The target is a DUF1364 family protein: MMLKAPVYRSSRWLAAVRSLECCVMCGRYGVQAAHRNEGKGMARKVDDCLTAALCPDCHREIDNGHGLTREERRQRMDAAIIETIAQLARRGLIRVE

The starting binder is a nanobody, numbered sequentially along its chain: QLQLVETGGGLVKPGGSLRLSCVVSGFNLMFFFLAWVRQAPGKELEWVSSIDGVTGKTYYEDSVKGRFTISTDNAKNTLYLQMSSLKPEDTAVYYCARSPTNNVRNFGALDHWGQGTQVTVSS

Computed backbone of the complex, before any changes:
């Protein structure tokens, strides 16, 4: 029986995401580290590396927005996470050893 | 400071082609629905085409299908409308606009607009 993979936790990763300053979606100053919601509600925590730098308004729209389908919200969150990781790497906030 | 700026309009003969550009700044267009909307003289606004910046899925008004192609270049933060087989009835001011949702045919959902570029199709 295979064990469940451990969840990645890093306060340093989350702080780096917040330090990006501007929302990857709308460009507004002031961001939260918004976790990917897929997999929540099963007593499962989402990896800290699966976070996007989003302002509160964009974060709320992705979580609960009525103007987007669930699939559209998922697609936007995943694209925002990818862009956040790219920005972290470009700024040297994450590196390969 | 959000800005959308259309260019590429002009005078062209029927059957000709033009490419409109909409350069955006202050936001990343890949996270939004983008639309082209036009207004002919004395007429109401008309939705022409839209694209989901995330997925690349495109939508067209029936009268422009097969003649117009909407696209984006994310590296340049630019939206395009390639127009071909132009007709006199395509004469209008063309606006680019954005929406956070696919409700782009409701013009109240388009929260930011460009200034427009004039397209004139005339012999």
């Amino acid at each position: 029986m295979m064990l469940k993979a451990p969840v990645y936790r890093s306060s340093r990763w989350l702080a780096a995401v917040r330090s990006l300053e501007c929302c990857v979606m709308c460009g507004r100053y002031g961001v939260q580290a918004a976790h990917r919601n897929e997999g929540k509600g099963m007593a499962r925590k989402v990896d800290d590396c699966l976070t996007a730098a989003l302002c509160p308004d964009c974060h709320r729209e992705i979580d609960n927005g009525h103007g987007l389908t669930r699939e559209e919200r998922r697609q936007r969150m995943d694209a925002a996470i990818i862009e956040t990781i790219a920005q972290l790497a470009r700024r040297g906030l994450i590196r390969v050893e | 400071q959000l800005q959308l700026v259309e260019t590429g309009g002009g005078l062209v003969k029927p059957g000709g082609s033009l490419r409109l550009s909409c350069v955006v700044s202050g936001f990343n267009l890949m996270f939004f629905f983008l639309a082209w909307v036009r207004q002919a003289p004395g007429k109401e606004l008309e939705w022409v085409s839209s694209i989901d910046g995330v997925t690349g899925k495109t939508y067209y008004e029936d009268s422009v299908k097969g003649r117009f192609t909407i696209s984006t270049d994310n590296a340049k933060n630019t939206l395009y409308l390639q127009m071909s087989s132009l007709k006199p009835e395509d004469t209008a001011v063309y606006y680019c606009a954005r929406s956070p949702t696919n409700n782009v045919r409701n013009f109240g959902a388009l929260d930011h607009w460009g200034q427009g570029t004039q397209v004139t199709v005339s012999s």

All structures and binding changes here are computed predictions, not experimental observations.

Problem 1. Is the D52E variant predicted to hold onto the target as well as the starting design?

Solution. No, it holds on far less well in the model. The binder's D52, in CDR2, forms a salt bridge with R76 on a target helix. Glutamate keeps the charge, yet the variant cannot be placed reliably on the target. Its extra methylene may put the carboxylate out of position.

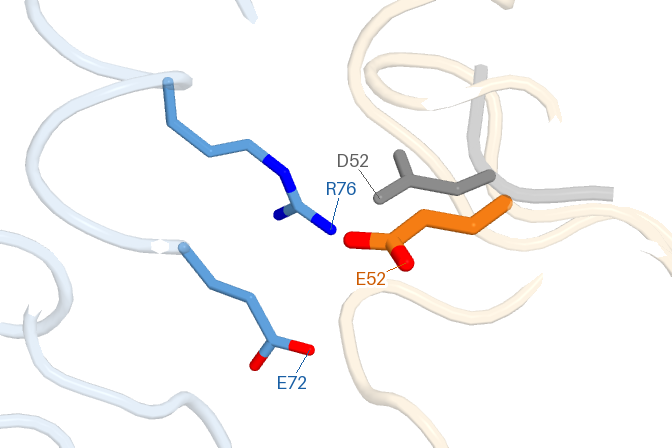
D52E with target E72 and R76, showing the old side chain in gray, the new one in orange and target residues in blue. In every panel, a dashed line is a polar contact in that particular model; the text follows the consensus of the predictions, so the two can differ.

Problem 2. Any predicted binding penalty from F31Y?

Solution. Yes, a large one. F31, in the binder's CDR1, rests against a nonpolar patch of target V24, M25, A79 and A80. With tyrosine, no convincing complex emerges. The only addition is a hydroxyl, which is probably costly to bury among these side chains.

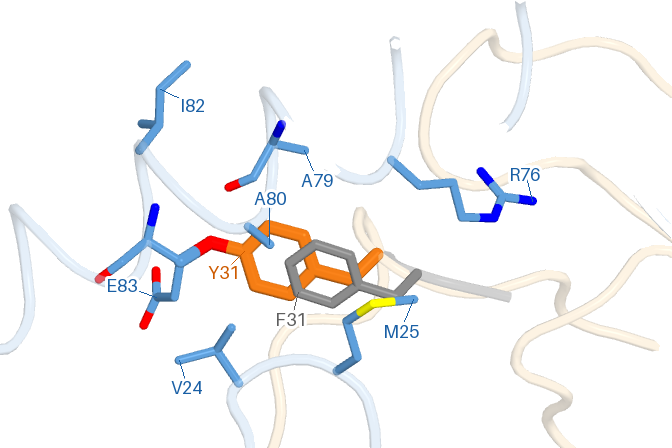
F31Y with target V24, M25, R76, A79, A80, I82 and E83.

Problem 3. Does N102H give better predicted affinity than the best design so far?

Solution. No, poorer affinity is expected. N102, in the binder's CDR3, only grazes target G67 and E72, yet histidine leaves the binding mode uncertain. The ring may fit poorly where the smaller amide sits.

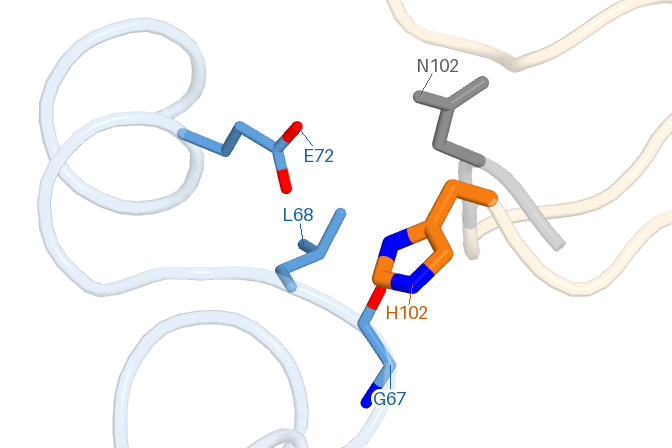
N102H beside target G67, L68 and E72.

Problem 4. Does F33E/T55H improve modelled binding?

Solution. No, it makes the prediction much worse. The binder's F33 (CDR1) lies against target R76, while its T55 (CDR2) brushes target Q75. Glutamate could in principle pair with the arginine, but the variant has no dependable placement. Losing the aromatic ring may hurt, though this round cannot separate the two mutations.

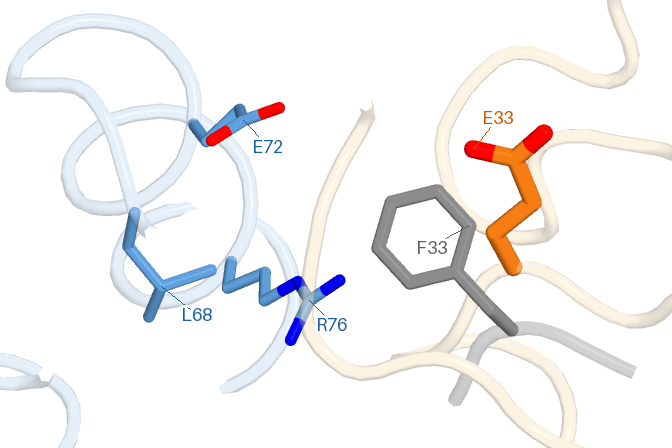
F33E with target L68, E72 and R76.

Problem 5. Is the M30F/V54N variant expected to grip the target as well as before?

Solution. No, its computed grip is far weaker. Binder M30 (CDR1) makes glancing contact with target A79, and binder V54 (CDR2) sits against target Q75 and R76. The new contacts cannot be trusted. A polar amide at 54 may spoil nonpolar packing, but the ring at 30 could also be responsible.

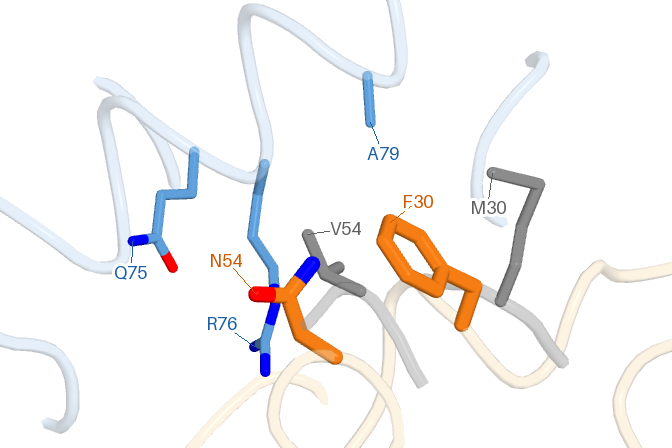
M30F/V54N with target Q75, R76 and A79.

Problem 6. Does the model show any binding penalty from F33A?

Solution. Yes, a penalty. Alanine removes the binder ring that lies against target R76, and the complex becomes ill-defined. A methyl group presumably cannot replace the broad face that phenylalanine offers an arginine.

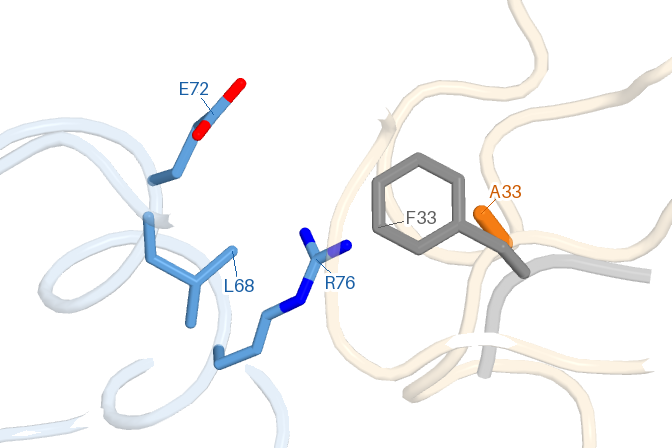
F33A with target L68, E72 and R76.

Problem 7. Does N102S raise computed affinity above that of the best design so far?

Solution. No, computed affinity falls. Serine is polar but shorter than the binder's asparagine, which just reaches target G67 and E72, and no clear binding mode results. Since both a larger and a smaller residue fare worse, crowding alone is an unlikely explanation.

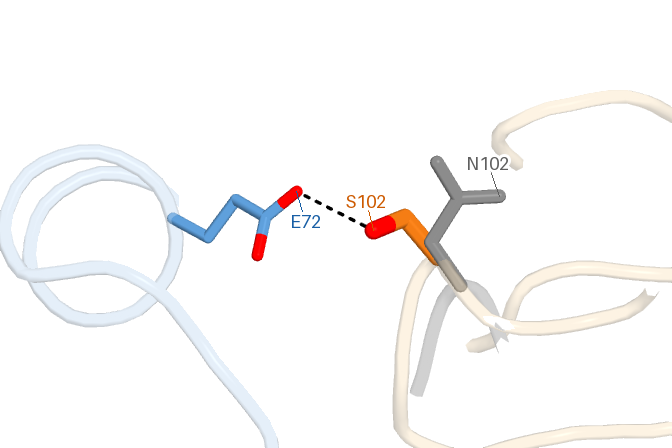
N102S beside target E72.

Problem 8. Does F31H improve predicted binding?

Solution. No, it makes it far worse. Histidine keeps a ring at binder position 31, but the model no longer settles on a complex. As with tyrosine, added polarity seems ill-suited to the target's V24, M25, A79 and A80.

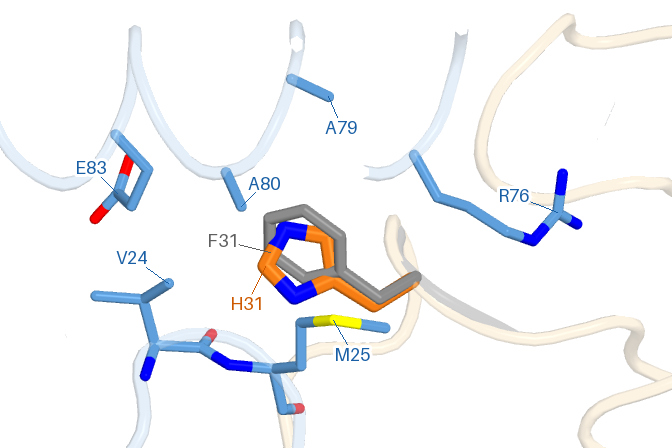
F31H, with the variant laid onto the earlier design's pose, near target V24, M25, R76, A79, A80 and E83.

Problem 9. In the model, does the N102Y variant still hold on as well as before?

Solution. No, much less well. The binder's light contact with target G67 and E72 gives way to an uncertain arrangement. A bulky phenol may be hard to accommodate beside this target loop.

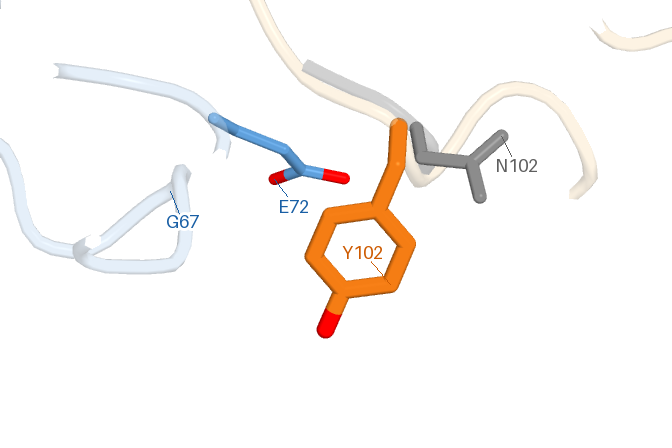
N102Y, with the variant laid onto the earlier design's pose, near target G67 and E72.

Problem 10. Any expected binding cost from F33Q?

Solution. Yes, there is a cost. Glutamine offers more reach than alanine, but it too leaves the binder without a reliable position. Every replacement tried for F33 loses the ring next to target R76, which suggests that its aromatic surface matters.

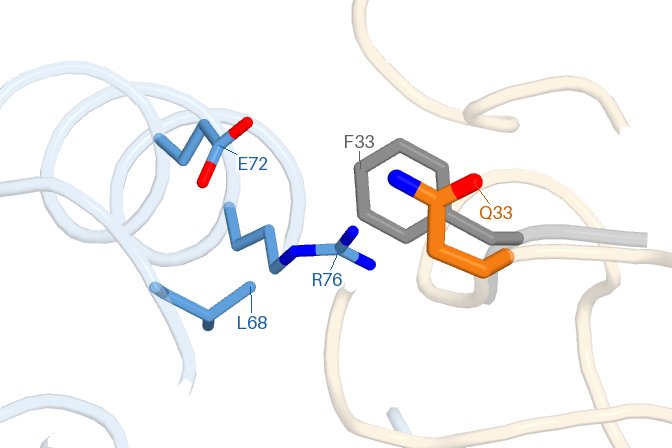
F33Q with target L68, E72 and R76.

Problem 11. Does N102D give better modelled affinity than the best design so far?

Solution. No, modelled affinity is far poorer. Aspartate has nearly the shape of asparagine, but cannot donate a side-chain hydrogen bond and would bring a negative charge near target E72. Either could explain the loss, although the complex is too uncertain to tell. The starting design remains the best design so far.

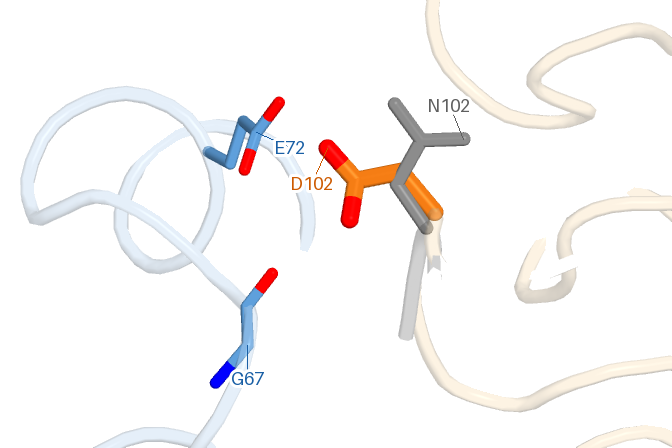
N102D beside target G67 and E72.

Problem 12. Does V54L improve computed binding?

Solution. Yes. The binder's leucine leans on the same target residues as valine, Q75 and R76. With no new partner, the gain may come from a longer nonpolar side chain covering their aliphatic stems more fully. V54L is carried forward.

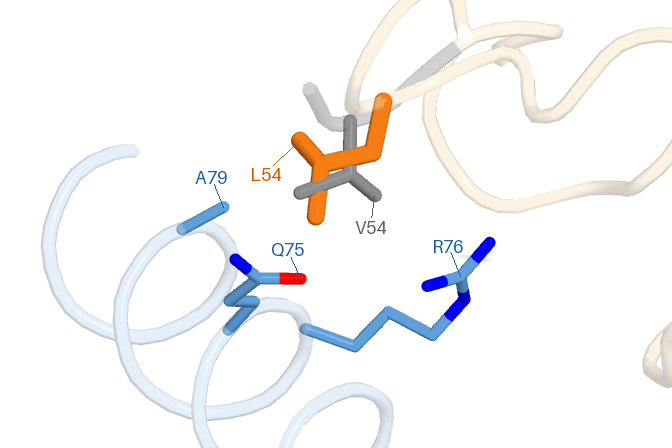
V54L with target Q75, R76 and A79.

Problem 13. With M30R added, is the binder predicted to hold on as well as before?

Solution. Yes, about as well. Binder M30 only skims target A79, and arginine finds no lasting partner, so this side chain appears to contribute little. The mutation is not kept.

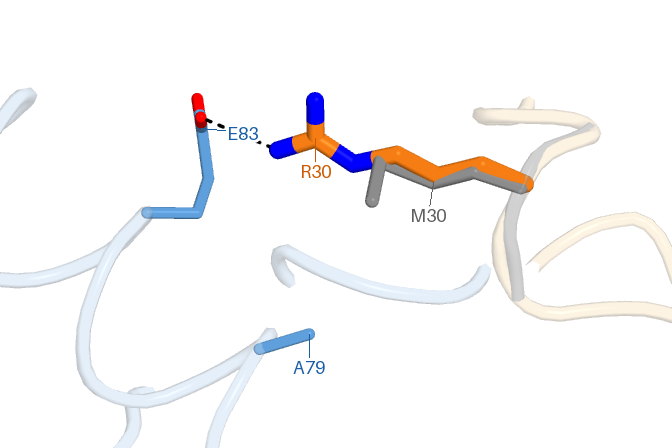
M30R with target A79 and E83.

Problem 14. Any predicted binding penalty from M30R/T101P?

Solution. Yes, a penalty. Binder R30 again has no stable contact. In CDR3, T101 rests on target G67, whereas proline meets target C58 instead. Binder V104 gains contact with target L68, and binder D52 is no longer close to the like-charged target E72, but these changes do not compensate. Because M30R alone is neutral, proline is the likelier cause, perhaps by reshaping the loop. Neither mutation is kept.

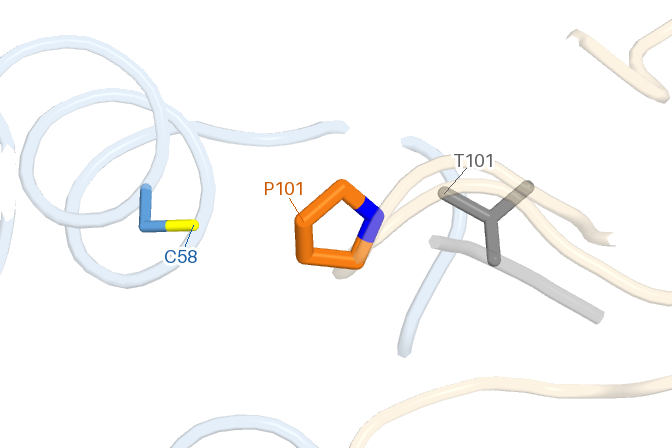
T101P beside target C58, with the old binder laid onto the new pose.

Problem 15. Does L34M/P100R give better expected affinity than the best design so far?

Solution. Yes, better affinity is predicted. Binder position 34, in CDR1, makes no consistent target contact with either residue. In CDR3, P100 grazes target L68, while arginine lightly reaches target C26, D57 and C58 as well. Attraction to D57, a freer backbone or altered internal packing from methionine could each help, and this round isolates neither mutation. Both are carried forward with V54L.

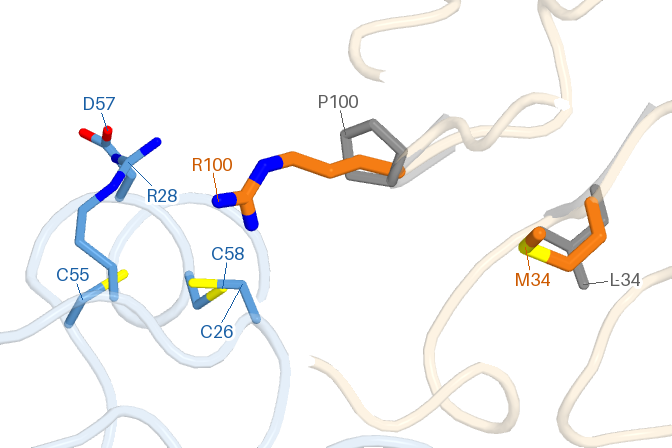
L34M/P100R with target C26, R28, C55, D57 and C58.

Problem 16. Does N103R improve modelled binding?

Solution. No, it is roughly neutral. N103, in the binder's CDR3, has no regular partner on the target, and arginine merely brushes target G67. So slight a contact apparently adds little, and N103 stays.

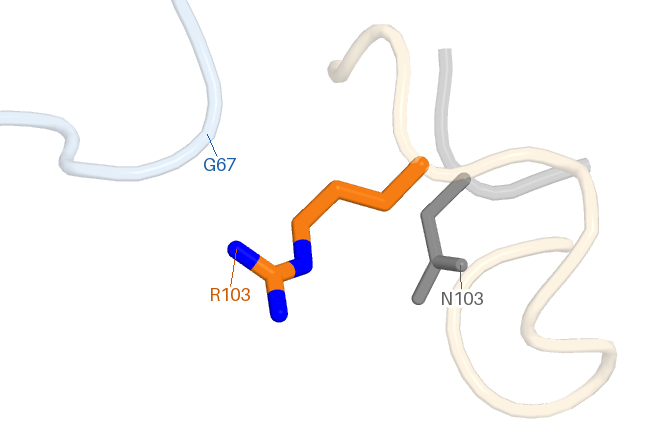
N103R beside target G67.

Problem 17. Is the F107L variant expected to hold onto the target as well as before?

Solution. Yes, and far better in the model. Neither phenylalanine nor leucine at this CDR3 position keeps in contact with the target, and the gains appear elsewhere. The backbone of binder F31 now hydrogen-bonds to target R76, binder F33 settles against target L68, and binder N102 forms a backbone-to-backbone hydrogen bond with target G67. The smaller side chain may let CDR1 and CDR3 seat more closely. F107L is carried forward.

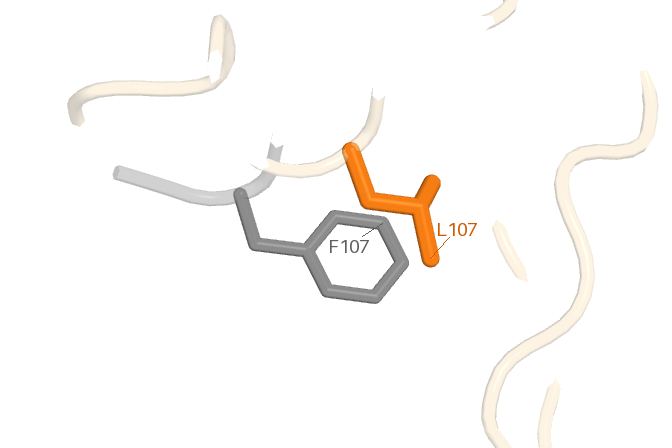
F107L, with no target residue close enough to be drawn.

Problem 18. Any computed binding penalty from D52Y?

Solution. Yes, a penalty. Tyrosine removes the binder's negative charge near target E72, but gives up the salt bridge to R76 and only skims target E72, Q75 and R76. Binder N102 gains a hydrogen bond to the backbone of target G67 but loses contact with target L68, and binder F31 loses target V24. Together with D52E, this suggests that both the charge and the short reach of aspartate matter. D52 stays.

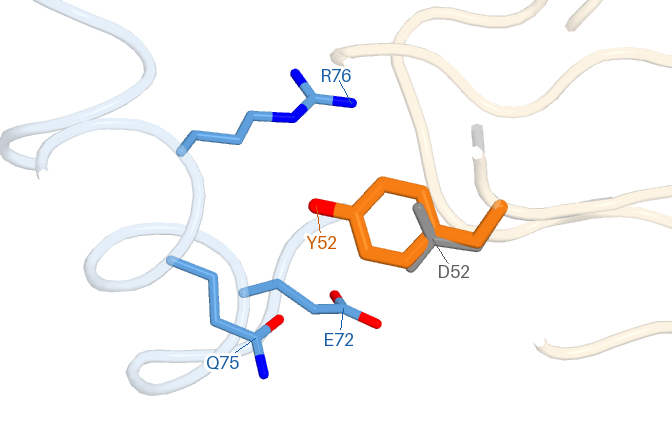
D52Y with target E72, Q75 and R76.

The best design overall carries L34M/V54L/P100R/F107L and is predicted to bind far better than the start: QLQLVETGGGLVKPGGSLRLSCVVSGFNLMFFFMAWVRQAPGKELEWVSSIDGLTGKTYYEDSVKGRFTISTDNAKNTLYLQMSSLKPEDTAVYYCARSRTNNVRNLGALDHWGQGTQVTVSS

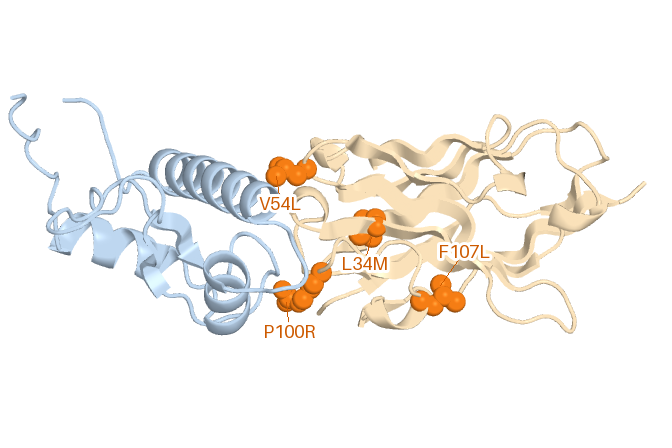
The whole final complex, with the target in pale blue, the binder in pale orange and the side chains that differ from the start as orange spheres.

Against this target, the predictions favor nonpolar aromatic rings in the binder's CDR1. In the confidently modelled final complex, F31 fits against target V24, M25, R76, A79 and A80, and binder F33 covers target L68. Binder F27 and F32 add packing around target M25 and C26, and binder N28 pairs its backbone with that of M25, though no round tests these three positions.

In CDR2, the predictions favor a short acid at 52 to pair with target R76, and leucine at 54 against target Q75 and R76. In CDR3, they favor threonine at 101 beside target G67 and asparagine at 102, which ends up hydrogen-bonded to target G67 and E72. Leucine at 107 appears to help indirectly. Binder M34 and R100 are favored as a pair, even though R100 finishes near the like-charged target R28.

The changes to avoid in the binder, according to the model, are polar rings at 31, loss of the ring at 33, a longer acid or a tyrosine at 52, and histidine, serine, tyrosine or aspartate at 102. Proline at 101 is probably unfavorable too, while arginine at the peripheral positions 30 and 103 brings no predicted gain.